Mutating a nanobody against an archaeal DUF4288 protein

The target is the DUF4288 domain-containing protein from a Nitrosopumilaceae archaeon: MKYAVGLLIELRHSTPSKDENLWEYRVVLVEAICEEEAREKAEILGKDYETTYEALKGDFVTWKFIQVDSVSEIEDEGLKDGSELFSRFMSDSTVKSLLTPFDD

The starting nanobody, numbered sequentially along its chain, is: QVQLVESGGGLVQPGGRLRLSCAASGFTGRIDAGQWYRQSPGTERELVAAIIVRADKADYGDSVKGRFTISRDNAKTTVYLEMNSLKPEDTATYYCSAPLRGKQYWGRGTQVTVSS

Here is the predicted structure of the unmutated complex.
Amino acid sequence: MKYAVGLLIELRHSTPSKDENLWEYRVVLVEAICEEEAREKAEILGKDYETTYEALKGDFVTWKFIQVDSVSEIEDEGLKDGSELFSRFMSDSTVKSLLTPFDD
Amino acid sequence: QVQLVESGGGLVQPGGRLRLSCAASGFTGRIDAGQWYRQSPGTERELVAAIIVRADKADYGDSVKGRFTISRDNAKTTVYLEMNSLKPEDTATYYCSAPLRGKQYWGRGTQVTVSS
Repeated sequence: MKYAVGLLIELRHSTPSKDENLWEYRVVLVEAICEEEAREKAEILGKDYETTYEALKGDFVTWKFIQVDSVSEIEDEGLKDGSELFSRFMSDSTVKSLLTPFDD
Repeated sequence: QVQLVESGGGLVQPGGRLRLSCAASGFTGRIDAGQWYRQSPGTERELVAAIIVRADKADYGDSVKGRFTISRDNAKTTVYLEMNSLKPEDTATYYCSAPLRGKQYWGRGTQVTVSS
């Protein structure tokens, strides 16, 4: 069975400054026999994505895997236009933030 | 063997332009982040530009800001450094560096020489 797994990843700066941390919601495909196996594979992938590297002005950036946020079975009927891969509900406040990229 | 490969170095006159490229060989994934360093003989290695490839977010050292542009292709498999308004002080060996699946890799470097 195929699963869409949502991974939550934080990009952390080593220097506390006015620079904002970035967050990534990454959706990846996992093949597994059940949801529990899909979640286990997703945890391994999340940890494999972790890294740290040098950035400007003495900073280091760390990509930190935080959690598997979602596991959703994908219908195994051949992918075509309109095939659903992933969906989730969001709060009104979350959507308003996405639609207004520059808050005061 | 996984390695980063630079290209695009050469000899150019002051005020000239070069474009460096960096790609992974023996690796089939995306590049998550990229850095360009430079070093002249007798000096410390200098980080001149960095990009969070996945976010298309770039930053620059003060010595090159406004003249150099770091970027990537749509497939996120190649990192570029476009160098404009080149000065003799930009003469150096340029190295790309990137984490690939959590391990930091370095290219062998490409020479950039700015001279009349």

All structures and binding outcomes here are computational predictions, and none comes from an assay.

In the first trial, predicted binding after Ile52Val + Pro99Ile is stronger. In the binder's CDR2, the smaller Val52 still packs against target Leu11 and Trp63, and in CDR3, Ile99 takes over proline's contacts with target Thr51 and Tyr53. Binder Arg101 now reaches target Tyr49, and binder Gly102 forms a backbone hydrogen bond to Thr51, while binder Gln35 and Tyr37 lose contacts around target Tyr53 and Glu54. Removing proline's rigid ring may let CDR3 settle closer, though either mutation could be responsible. This variant becomes the working design.

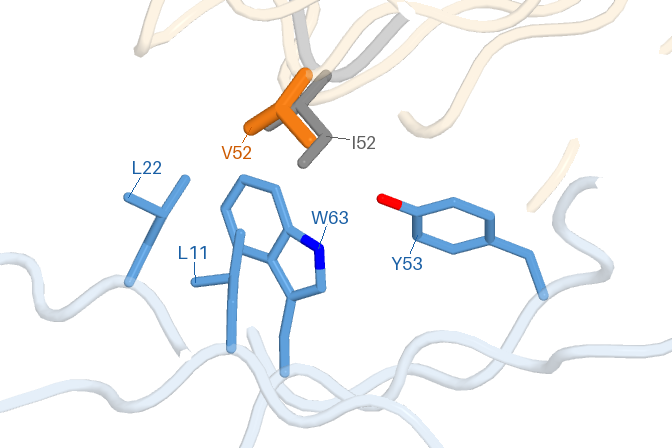
Ile52Val near target Leu11, Leu22, Tyr53 and Trp63, with the old side chain gray, the new one orange and target residues blue. Only one of the repeated predictions is pictured each time, with dashes for its possible hydrogen bonds; some don't hold up in repeat predictions, and the text doesn't count them.

Arg54Trp + Gly102Asn is predicted to underperform the working design by a wide margin. In CDR2, Trp54 gives up arginine's salt bridge to target Glu24 and lies against Leu22 and Trp63. In CDR3, Asn102 trades the backbone bond to target Thr51 for hydrogen bonds to Arg26 and the Tyr49 backbone. Binder Val52 leaves target Leu11 and Trp63 for Tyr53, so the added bulk may displace useful hydrophobic packing. Neither mutation is kept.

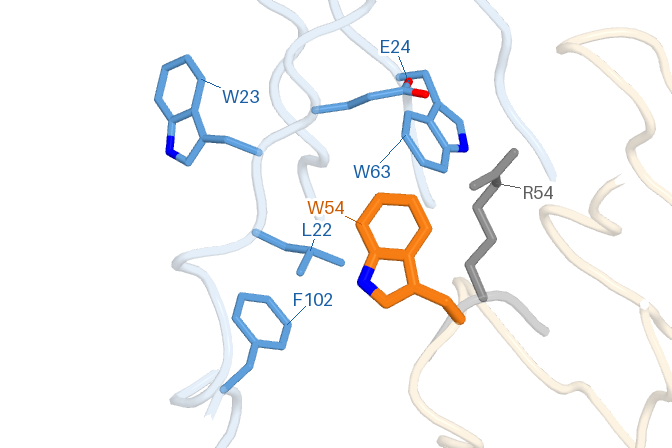
Arg54Trp near target Leu22, Glu24 and Trp63, with the old binder laid onto the new pose.

Lys57His + Arg101Ile leaves the binder about as sticky toward the target as before, by prediction. His57 in CDR2 exchanges a salt bridge to target Asp19 for packing on Leu22. Ile101 in CDR3 loses the bridge to target Asp48 but stays against Tyr49. Exposed salt bridges compete with water and often contribute little, which may explain why these two seem dispensable. The working design is unchanged.

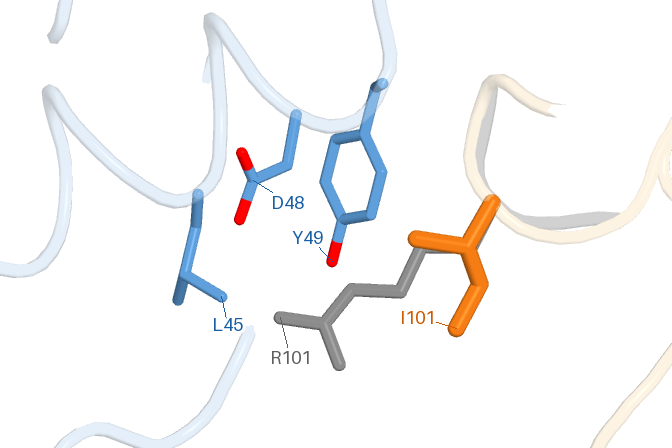
Arg101Ile beside target Leu45, Asp48 and Tyr49.

All told, the Asp32Pro + Lys57Gly + Gln104Glu variant is predicted to bind much more weakly, and it is set aside. It has no reliable placement on the target, so only the old contacts offer clues. Asp32 in CDR1 rests on target Trp63, Lys57 pairs with target Asp19, and Gln104 in CDR3 grazes target Tyr53. Proline could distort CDR1, and the charge changes could be costly against an acidic target.

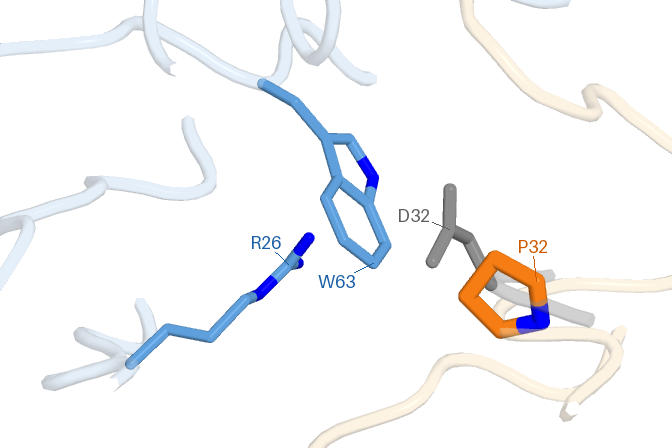
Asp32Pro near target Arg26 and Trp63, with the variant laid onto the earlier design's pose.

Predicted binding strength for Asp32Ile + Gly102Ser is lower than for the working design. Ile32 still touches target Trp63. Ser102 keeps the backbone bond to target Thr51, adds a hydrogen bond to the Asp48 backbone and packs on Tyr49. However, binder Arg54 loses its packing on target Arg26, and binder Ile99 comes off Thr51. The new contacts may come at the expense of neighboring ones, and both mutations are dropped.

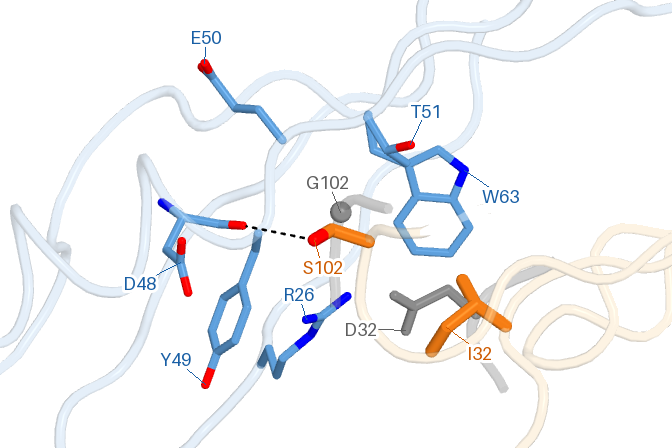
Gly102Ser and Asp32Ile among target Arg26, Asp48, Tyr49, Thr51 and Trp63.

Asp32Val + Ala33Leu + Arg54His gives a far worse binder in the prediction, with no dependable docking geometry. In the working design, which stays, Ala33 in CDR1 sits against target Tyr53, while Asp32 and Arg54 both touch target Trp63. Leucine may be too large for the space alanine fills, but the three effects cannot be separated.

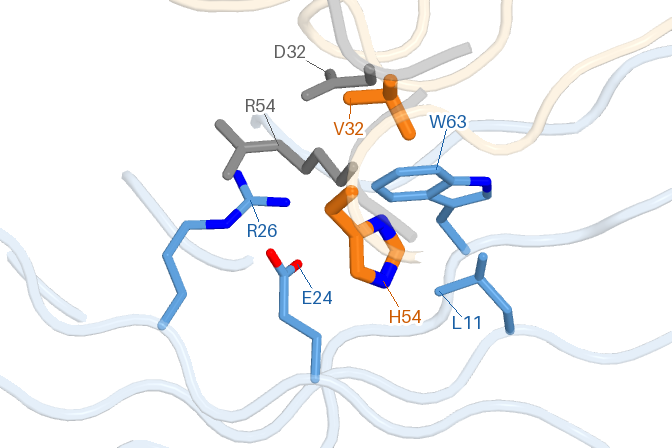
Arg54His and Asp32Val near target Glu24, Arg26 and Trp63, with the variant laid onto the earlier design's pose.

Binding after Ile99Asn + Gln104Trp is predicted to be much weaker, and the arrangement of the complex becomes uncertain. Asparagine puts a polar amide where isoleucine covers target Thr51 and Tyr53, and tryptophan adds a large ring where glutamine only brushes Tyr53. Either could unsettle CDR3, and neither is carried forward.

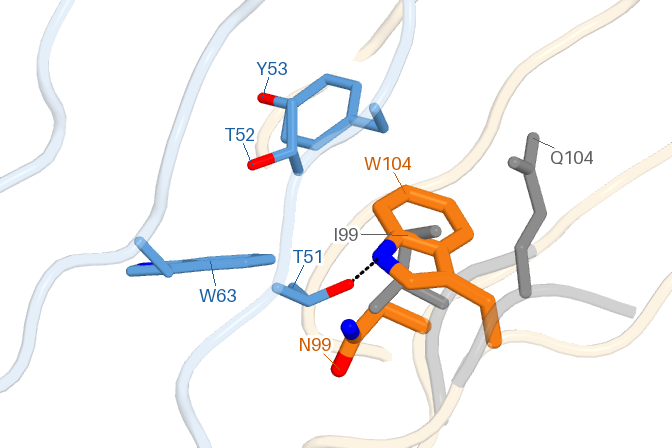
Gln104Trp and Ile99Asn near target Thr51, Tyr53 and Trp63.

Ile99Leu + Arg101Asn is expected to fall far short of the working design, and it is discarded with no trustworthy bound structure. Leucine is as hydrophobic as isoleucine but branches farther from the backbone, so it may fit target Thr51 and Tyr53 differently. Asparagine may be too short to cover target Tyr49 as arginine does. Lost charge alone is an unlikely cause, since the earlier Ile101 variant holds level without it.

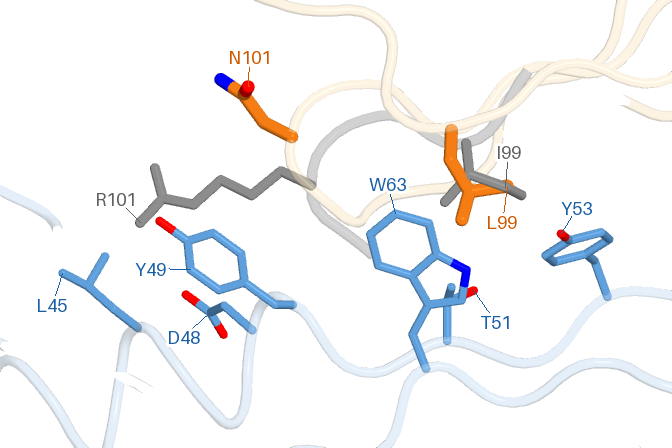
Ile99Leu and Arg101Asn near target Asp48, Tyr49, Thr51 and Tyr53.

Gln35Arg + Arg54His + Gly102Phe is predicted to make the binder far less sticky, and how it would sit on the target is unclear. Arginine lengthens a CDR1 side chain that skims target Tyr53 and Glu54, and histidine removes the arginine paired with target Glu24. Phenylalanine adds bulk where the binder's backbone bonds to target Thr51, so crowding is plausible. The working design stands.

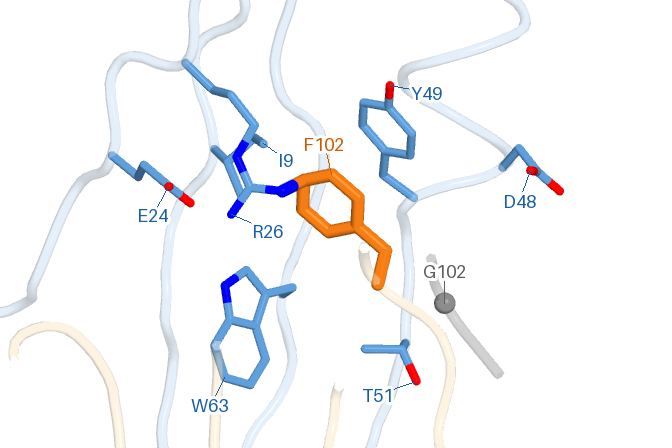
Gly102Phe among target Arg26, Asp48, Tyr49, Thr51 and Trp63.

All told, the Arg101Lys + Gln104Glu variant is computed to bind much more weakly, without a credible docked position, and is not kept. Lysine retains the charge that pairs with target Asp48 but lacks arginine's flat end, which could matter against Tyr49. Glutamate adds negative charge near target Tyr53. Both variants carrying Gln104Glu fare badly, which casts suspicion on it without isolating it.

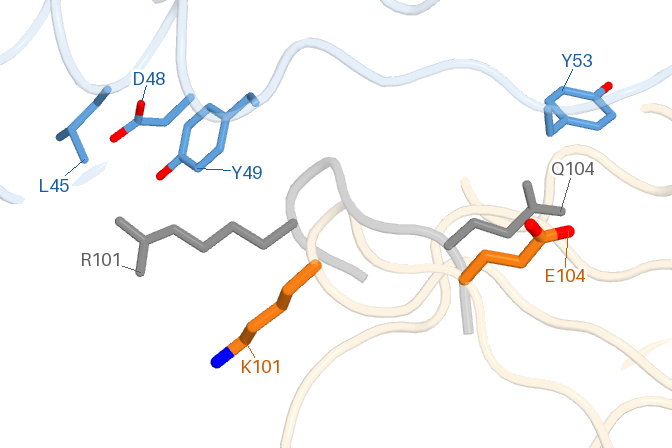
Arg101Lys and Gln104Glu near target Asp48, Tyr49 and Tyr53.

Binding strength for Val52Ile + Asp56Gly + Ile99Pro is predicted to be lower than for the working design. This undoes the first trial and alters CDR2 position 56, which has no stable target contact either way. Ile52 adds a contact with target Leu22, and binder Gln35 regains its contacts. But binder Arg101 loses its bridge to target Asp48, and Gly102 its bond to Thr51, supporting the idea that proline holds CDR3 less favorably. Val52, Asp56 and Ile99 remain.

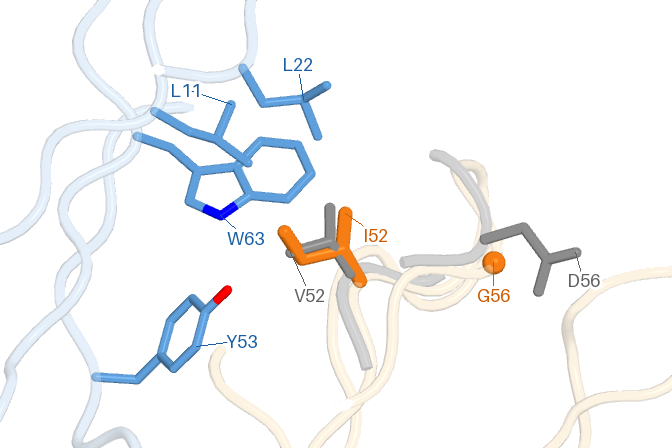
Val52Ile and Asp56Gly, with target Leu11, Leu22, Tyr53 and Trp63.

Arg54Gly + Lys57Val + Leu100Ile yields a better predicted binder. Gly54 gives up the salt bridge to target Glu24 and the packing on Trp63, but also removes a positive charge from beside target Arg26. Val57 swaps the bridge to target Asp19 for hydrophobic contact with Leu22. Position 100 in CDR3 has no lasting target contact before or after. Binder Gln35 recovers its hydrogen bond to the target Glu54 backbone, although Ile99 leaves Thr51 and Arg101 leaves Asp48. Less repulsion and crowding at 54 may help, but no single mutation can be credited. All three enter the working design.

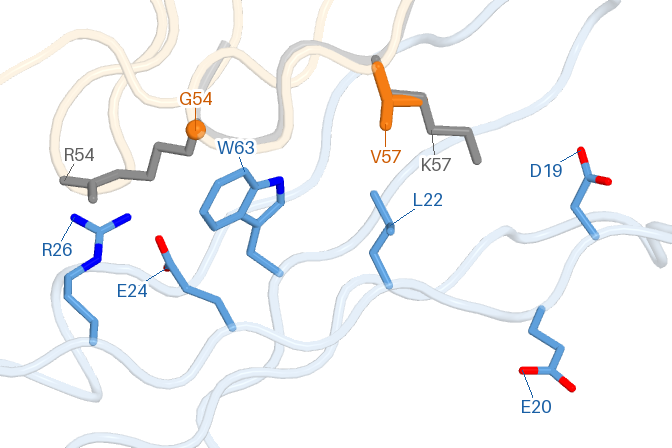
Arg54Gly and Lys57Val near target Asp19, Leu22, Glu24, Arg26 and Trp63.

Predicted binding after Val52Ile + Arg101Gln is about the same. Ile52 holds target Leu11 and Trp63 but lacks the contact with Leu22 that valine now makes, and Gln101 stays on target Tyr49. Binder Ile99 regains target Thr51 as Gln35 loses its hydrogen bond. Position 52 seems to accept either residue, hinting that the first trial's gain owes more to Pro99Ile. The working design is retained.

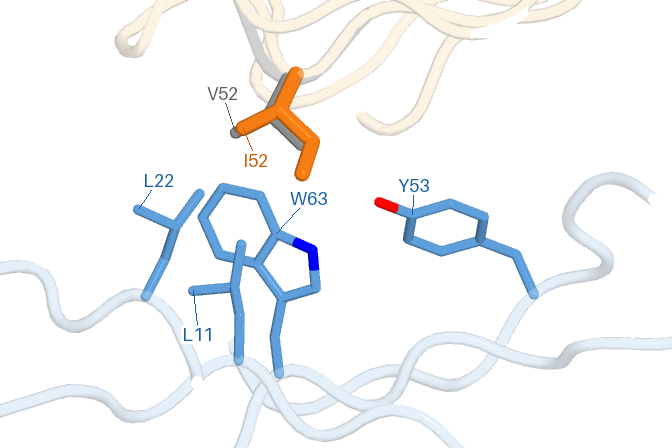
Val52Ile beside target Leu11, Leu22, Tyr53 and Trp63.

Ala33Gly + Asp59Gln + Gly102Arg is predicted to trail the working design by far, with no convincing model of the complex. Glycine removes the methyl group that meets target Tyr53, glutamine lengthens the CDR2 residue resting on target Leu56, and arginine puts a long side chain at the backbone contact with target Thr51. Any of these could spoil a close fit, and none is adopted.

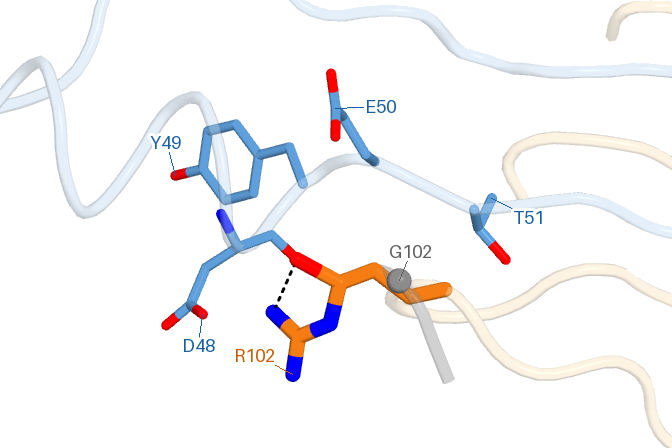
Gly102Arg near target Asp48, Tyr49, Glu50 and Thr51.

Val57Met + Asp59Tyr + Arg101Ile leaves the binder less sticky in the prediction. Met57 keeps target Leu22, and Ile101 packs on target Asp48 and Tyr49. Tyr59 replaces aspartate's packing on target Leu56 with glancing touches to His13, Glu20, Leu22 and Leu56. Since Ile101 appears tolerated earlier, the CDR2 changes are the likelier cause, especially the loosely seated tyrosine. The variant is set aside.

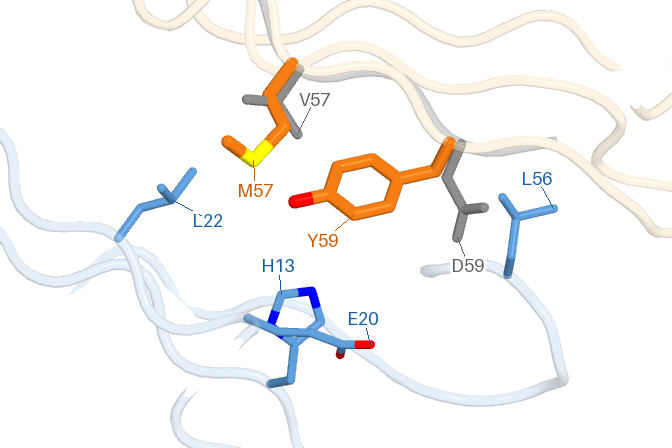
Asp59Tyr and Val57Met near target His13, Glu20, Leu22 and Leu56.

All told, the Asp32Arg + Val52Leu variant is predicted to bind more weakly and is not kept. In the working design, Asp32 forms a salt bridge with target Arg26. Arg32 pairs with target Glu24 instead, but brings like charge close to Arg26. Leu52 keeps target Leu11 and Trp63, yet both it and binder Val57 lose Leu22. Binder Arg101 also leaves target Tyr49, and Gln35 loses its hydrogen bond. Repulsion and looser packing may both contribute.

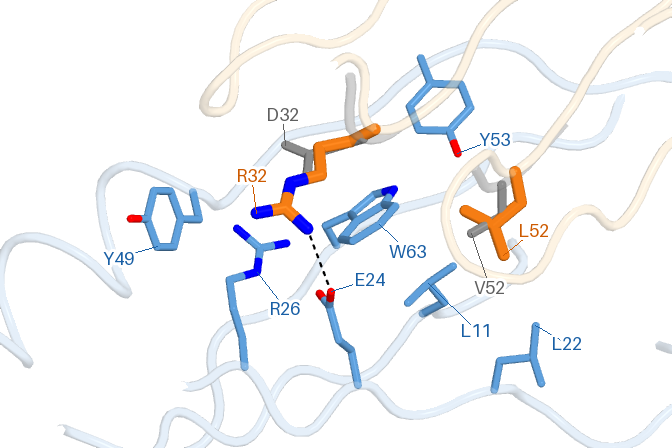
Val52Leu and Asp32Arg among target Leu11, Leu22, Glu24, Arg26 and Trp63.

The best design overall carries Ile52Val + Arg54Gly + Lys57Val + Pro99Ile + Leu100Ile. It is predicted to bind far better than the start, with a confidently modelled interface: QVQLVESGGGLVQPGGRLRLSCAASGFTGRIDAGQWYRQSPGTERELVAAIVVGADVADYGDSVKGRFTISRDNAKTTVYLEMNSLKPEDTATYYCSAIIRGKQYWGRGTQVTVSS

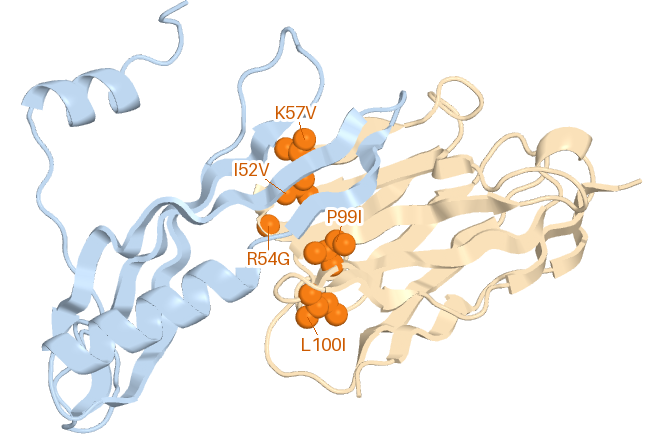
The final complex, with the target pale blue, the binder pale orange and side chains that differ from the start as orange spheres.

Against this target, the predictions favor compact hydrophobic side chains on the nonpolar surface: valine or isoleucine at binder 52 for target Leu11 and Trp63, Val57 for Leu22, and Ala33 and Ile99 for Tyr53. They favor glycine at binder 54 and at 102, whose backbone bonds to target Thr51. Binder 101 covers target Tyr49 with arginine, isoleucine or glutamine, so its charge seems optional.

The polar contacts of the favored design pair binder Asp32 with target Arg26, Arg30 with Glu24, and framework Asp62 with target Lys57. Binder Gln35 and Tyr37 hydrogen-bond to target Glu54, while binder Leu47 and Asp59 rest on Leu56. The predictions disfavor variants with rings at binder 54 or 59, any side chain at 102, replacement of Asp32, Ala33 or Ile99, or glutamate or tryptophan at 104. Because every trial combines mutations, these preferences are inferences about individual positions.